Editing an antibody Fv against a bacterial DUF3830 family protein

The target was a bacterial DUF3830 family protein: MDQLKITIGNEIVRARLLEEEAPNVCKVIKKHCPLQGKLNHAKICDNEVFFQAPFFIEEKENFQLPQAGDIGFWNVRQTICVWYDDMKPLGPTICFARIIDNLKGFQKEARKTWEKQGTKIEFQLIG

The starting Fv, with VH and VL each numbered sequentially, was: VH: EVQLVESGGGLVQPGGSLRLSCAASGFTELFLMFNWVRQAPGKGLEWVGFIKIVEDYETTEYSTSVKGRFTISRDNSKNTLYLQMNSLRAEDTAVYYCARVDLDGYFQFWGQGTLVTVSS VL: DIQMTQSPSSLSASVGDRVTITCRASSSIKQVHWYQQKPGKAPKLLIYDTSSLQSGVPSRFSGSGSGTDYTLTISSLQPEDFATYYCQQNRNGRSTFGQGTKLEIK

Every structure and binding outcome described here was computed, not measured.

The first round changed VH tyrosine 57 to methionine, VH aspartate 102 to phenylalanine and VL asparagine 92 to serine, and computed binding went down sharply. VH Tyr57 had rested against target Leu65, Gly91 and Pro92, VH Asp102 had grazed target Ile44, and VL Asn92 had lain against target Lys88. The variant could not be placed reliably, so its contacts were unknown. The starting design remained the incumbent.

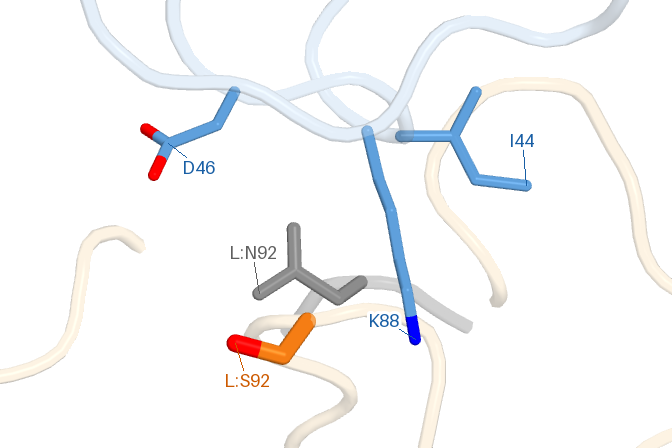
VL asparagine 92 to serine is laid onto the earlier pose near target Ile44, Asp46 and Lys88, with the old side chain gray, the new one orange and target residues blue. Each close-up shows one of several predicted models, with close polar atoms joined by dashes; the text counts only contacts that most of the models share.

Round two, which changed VH valine 101 and VH leucine 103 both to tryptophan, was predicted to be strongly deleterious. The valine had only brushed target Ile44, while the leucine had leaned on target Arg77. No dependable binding mode emerged, perhaps because the loop had no room for two indole rings.

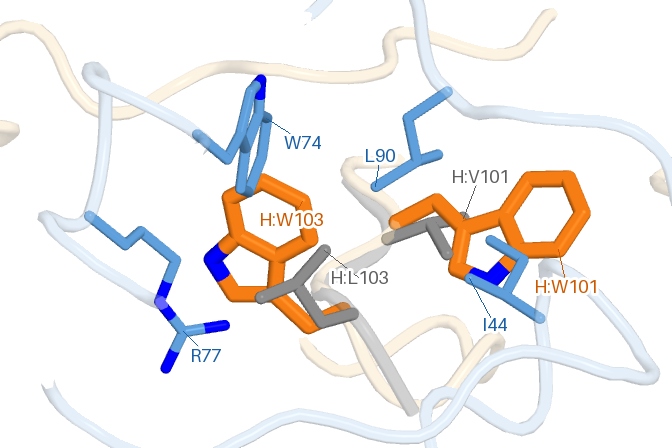
VH valine 101 and leucine 103, each changed to tryptophan, appear with target Ile44, Trp74, Arg77 and Leu90.

In round three, VH methionine 33 to leucine with VH glutamate 55 to leucine came out behind in the prediction. VH Leu33 preserved the contact with target Ile44. VH Leu55 met target Val76 but gave up a salt bridge to target Lys60 and a hydrogen bond to target Asn75. Losing those polar links was the likelier cause, although neither edit was tested alone.

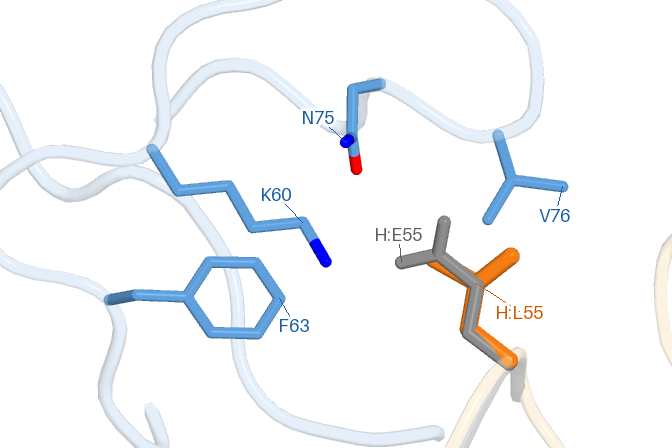
VH glutamate 55 to leucine is shown with target Lys60, Asn75 and Val76.

Round four combined VH leucine 30 to glycine, VH glutamate 55 to leucine and VL asparagine 90 to serine, and computed binding fell steeply. The complex could not be modelled with confidence. Besides the loss of the glutamate's charge, glycine removed the side chain that had covered target Val76 and may have loosened the loop. VL Asn90 had made no consistent target contact.

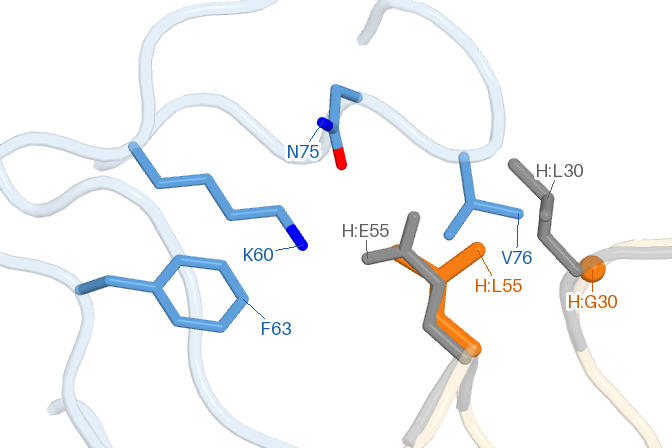
VH glutamate 55 to leucine and leucine 30 to glycine appear with target Lys60, Asn75 and Val76.

VH leucine 30 to isoleucine and VH leucine 103 to methionine, in round five, were together predicted to be neutral. VH Ile30 still lay against target Val76, and VH Met103 touched target Leu90 in place of Arg77. Both sites seemed to tolerate nonpolar side chains of similar size, but neither edit was kept.

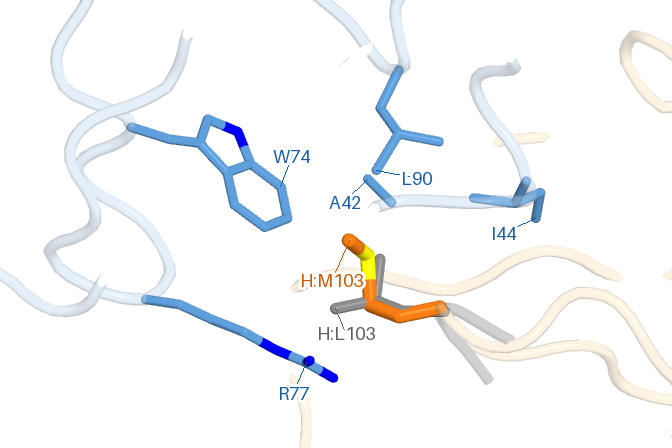
VH leucine 103 to methionine is drawn with target Ile44, Trp74, Arg77 and Leu90.

Round six changed VH leucine 30 to arginine and VL lysine 30 to isoleucine, and computed binding went up. VH Arg30 kept the contact with target Val76 and added a salt bridge to target Glu58, as suits a long side chain with a charged tip. VL Ile30 stayed against target Trp114 but lost a backbone hydrogen bond to it, along with the lysine's links to target Asp46 and Asn47. Elsewhere, VH Asp102 gained a salt bridge to target Arg77. The new charge pairs plausibly outweighed the losses, and this variant became the incumbent.

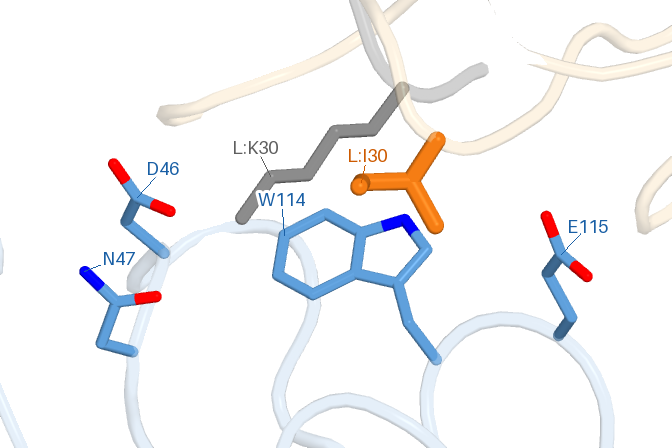
VL lysine 30 to isoleucine is shown with target Asp46, Asn47 and Trp114.

In round seven, VH tyrosine 57 to serine with VH aspartate 104 to leucine finished far behind in the prediction. The tyrosine had covered target Leu90, Gly91 and Pro92, whereas the aspartate had only skimmed target His41, Lys43, Ile44 and Gln117. The variant's placement was uncertain, but serine was probably too small to replace a ring lying flat on a loop.

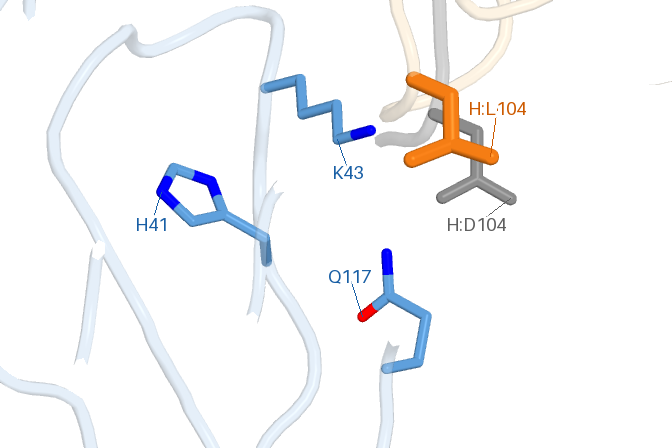
VH aspartate 104 to leucine appears beside target His41, Lys43 and Gln117.

Round eight changed VH arginine 30 to alanine, VH tyrosine 57 to proline and VL arginine 94 to lysine, with a large drop in computed binding. No reliable complex resulted. Alanine could not pair with target Glu58, and proline removed the aromatic ring while constraining the backbone. Either seemed more costly than the conservative edit at VL Arg94, which had scarcely reached target Lys88.

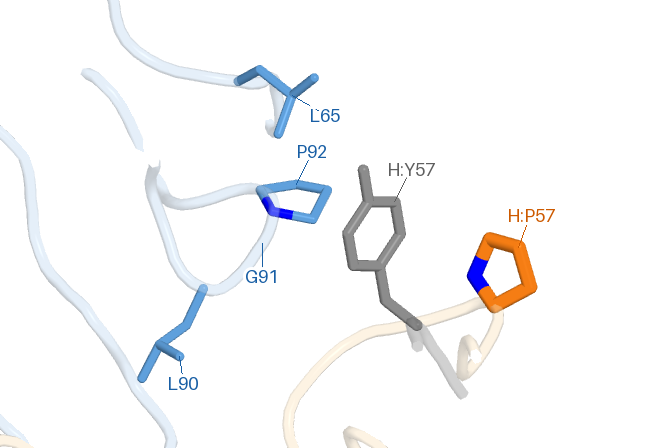
VH tyrosine 57 to proline is drawn with target Leu65, Leu90, Gly91 and Pro92.

Round nine paired VH glutamate 55 to leucine with VL glutamine 31 to asparagine and was predicted to be highly deleterious. VH Leu55 retained contact with target Val76 but lacked the salt bridge to target Lys60. The shorter VL Asn31 lost the glutamine's hydrogen bond and close fit to target Lys43. Weakening the hold on both lysines could account for the result.

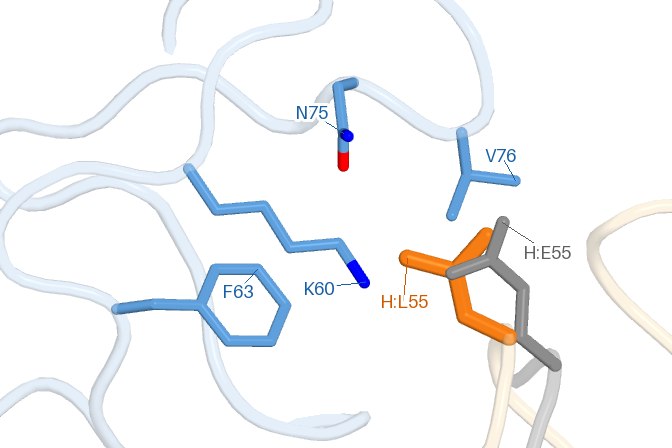
VH glutamate 55 to leucine appears with target Lys60, Phe63, Asn75 and Val76.

With VH arginine 30 to lysine and VH aspartate 102 to alanine, round ten sent computed binding far down. VH Lys30 reproduced the contacts with target Glu58 and Val76, but VH Ala102 lost the salt bridge to target Arg77, and VH Phe31 slipped off target Trp74. This suggested, without isolating it, that the aspartate mattered more.

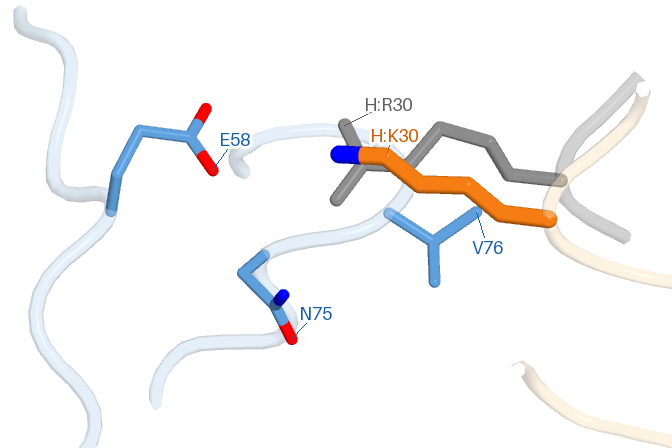
VH arginine 30 to lysine is shown with target Glu58, Asn75 and Val76.

Round eleven changed VH lysine 52 to glutamate, VH valine 54 to tyrosine and VL arginine 91 to tyrosine, and came out far behind in the prediction. VL Arg91 had formed a salt bridge with target Asp46, VH Val54 had nestled against target Trp74 and Leu90, and VH Lys52 had made only glancing contact. Altered charge and crowding were possible causes, but there was no trustworthy structure to distinguish them.

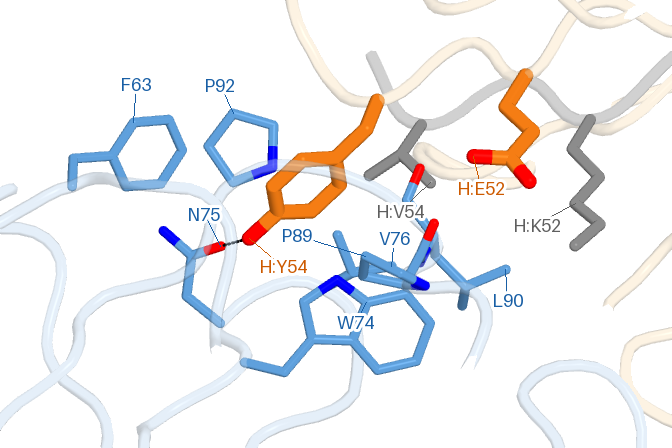
VH valine 54 to tyrosine and lysine 52 to glutamate appear with target Trp74, Val76, Pro89 and Leu90.

In round twelve, VH valine 54 to isoleucine, VH tyrosine 57 to glutamine and VH aspartate 102 to leucine greatly lowered computed binding. The binding mode was unresolved. Removing both the ring over target Leu90, Gly91 and Pro92 and the charge facing target Arg77 probably mattered more than slightly enlarging the valine.

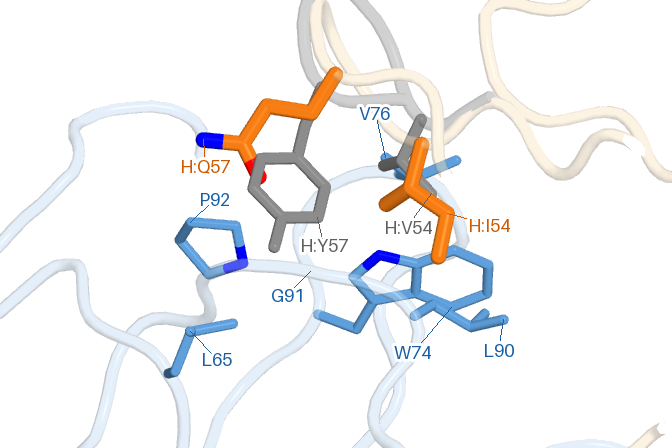
VH valine 54 to isoleucine and tyrosine 57 to glutamine are laid onto the earlier pose near target Trp74, Leu90, Gly91 and Pro92.

Round thirteen introduced VH glutamate 55 to methionine, VH aspartate 104 to tryptophan and VL isoleucine 30 to valine, a set predicted to be severely deleterious. It removed the partner of target Lys60, added bulk near target Lys43 and trimmed the side chain on target Trp114. The variant found no convincing position, and the effects could not be separated.

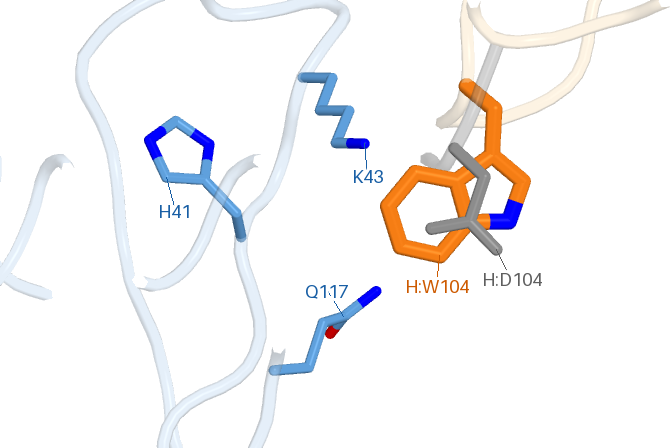
VH aspartate 104 to tryptophan is drawn with target His41, Lys43 and Gln117.

Round fourteen changed VL isoleucine 30 back to lysine, VL asparagine 92 to glycine and VL glycine 93 to methionine, and computed binding went up sharply. VL Lys30 recovered its salt bridge to target Asp46, its hydrogen bond to target Asn47 and its backbone hydrogen bond to target Trp114. VL Gly92 exchanged packing against target Asp46 and Lys88 for a backbone hydrogen bond to that lysine. VL Met93 settled against target Ile44, Cys45 and Lys88, where glycine had hardly reached the surface. Restored polar pairing and new nonpolar packing may both have contributed, and all three edits passed into the new incumbent.

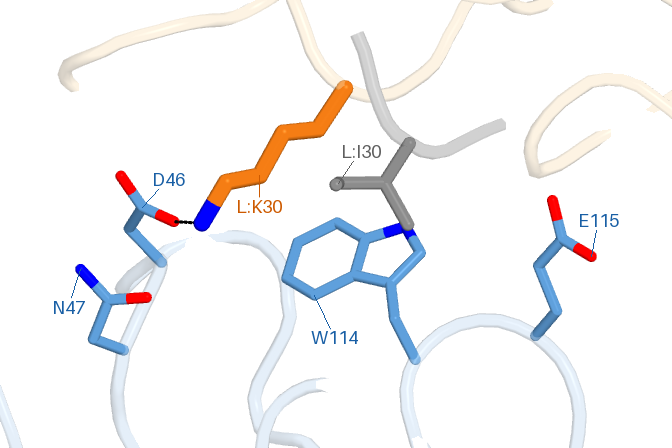
VL isoleucine 30 to lysine appears with target Asp46, Asn47 and Trp114.

In round fifteen, VH phenylalanine 31 to glycine, VH aspartate 104 to valine and VL lysine 30 to proline left the design far behind in the prediction. VH Gly31 lost the ring's contacts with target Trp74 and Leu90. VL Pro30 still touched target Trp114 but, lacking a charge and a backbone NH, made none of the lysine's polar bonds. Both losses probably counted, while VH Val104 remained peripheral.

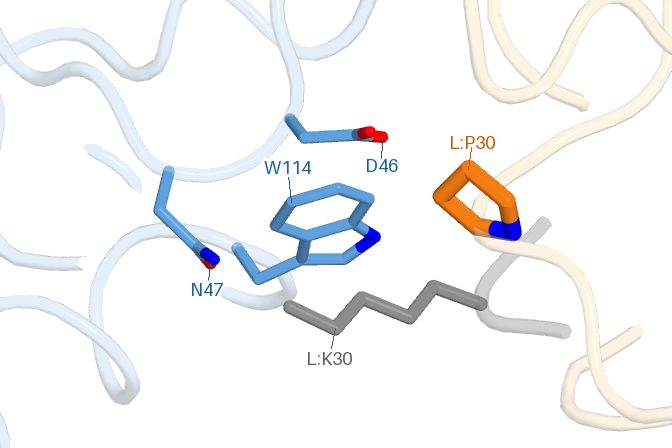
VL lysine 30 to proline is shown with target Asp46, Asn47 and Trp114.

Round sixteen changed VH phenylalanine 31 to tyrosine and VH lysine 52 to arginine, and computed binding dropped steeply. VH Tyr31 kept target Trp74 but lost target Leu90. VH Arg52 preserved the lysine's contacts with that leucine and added a hydrogen bond to the backbone of target Pro89. These modest differences did not explain so large a fall.

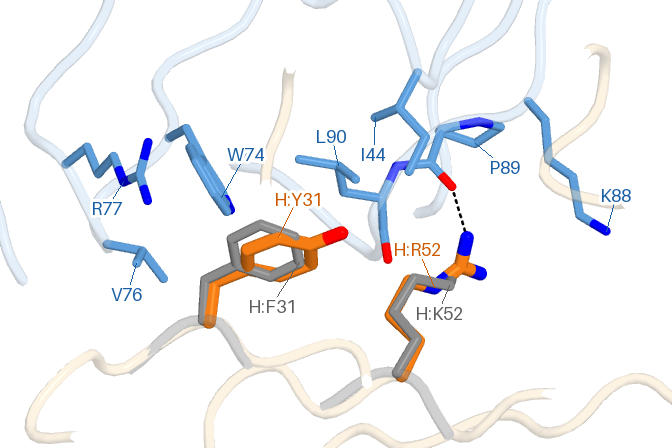
VH phenylalanine 31 to tyrosine and lysine 52 to arginine appear with target Trp74, Pro89 and Leu90.

Round seventeen, comprising VH lysine 52 to arginine, VH glutamate 55 to glutamine and VL glycine 92 to arginine, was predicted to be deleterious. VH Arg52 engaged target Leu90 as before. VH Gln55 relieved a close approach of like charges with target Glu58 but forfeited the salt bridge to target Lys60. VL Arg92 formed salt bridges with target Asp46 and Asp86, yet VH Met33 came away from target Ile44 and VH Val54 from target Leu90. The added contacts apparently did not repay these losses.

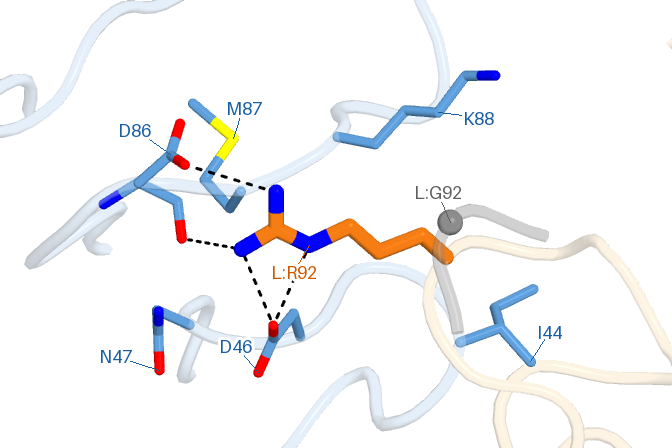
VL glycine 92 to arginine is drawn with target Ile44, Asp46, Asp86 and Lys88.

The best design was therefore that of round fourteen, with a confidently modelled interface and computed binding far above the start. It differed from the start by VH leucine 30 to arginine, VL asparagine 92 to glycine and VL glycine 93 to methionine.

Its sequence was: VH: EVQLVESGGGLVQPGGSLRLSCAASGFTERFLMFNWVRQAPGKGLEWVGFIKIVEDYETTEYSTSVKGRFTISRDNSKNTLYLQMNSLRAEDTAVYYCARVDLDGYFQFWGQGTLVTVSS VL: DIQMTQSPSSLSASVGDRVTITCRASSSIKQVHWYQQKPGKAPKLLIYDTSSLQSGVPSRFSGSGSGTDYTLTISSLQPEDFATYYCQQNRGMRSTFGQGTKLEIK

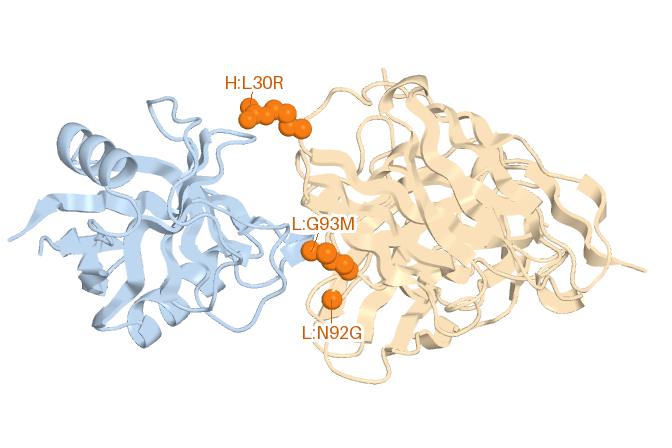
The final complex is shown with the target pale blue, the binder pale orange and the side chains that differ from the start as orange spheres.

Against this target, the predictions favored nonpolar packing supported by matched charges. VH Phe31 and the compact VH Val54 covered target Trp74 and Leu90, the aromatic VH Tyr57 lay over target Gly91 and Pro92, and flexible methionines at VH 33 and VL 93 met target Ile44. VH Leu103 fitted against target Ala42 and Phe50, and VL Gly92 offered its backbone to target Lys88. The favored design placed positive side chains at VH 30 and VL 30, facing target Glu58 and Asp46, and acidic ones at VH 55, VH 61, VH 102 and VL 49, facing target Lys60, Lys88, Arg77 and Lys43, respectively.

Because edits always came in groups, preferences at single positions remained inferences. With that caution, the predictions argued against neutralizing VH Glu55 or Asp102, replacing VH Phe31 or Tyr57, putting tryptophan into the third VH loop, or gaining salt bridges at the expense of existing packing.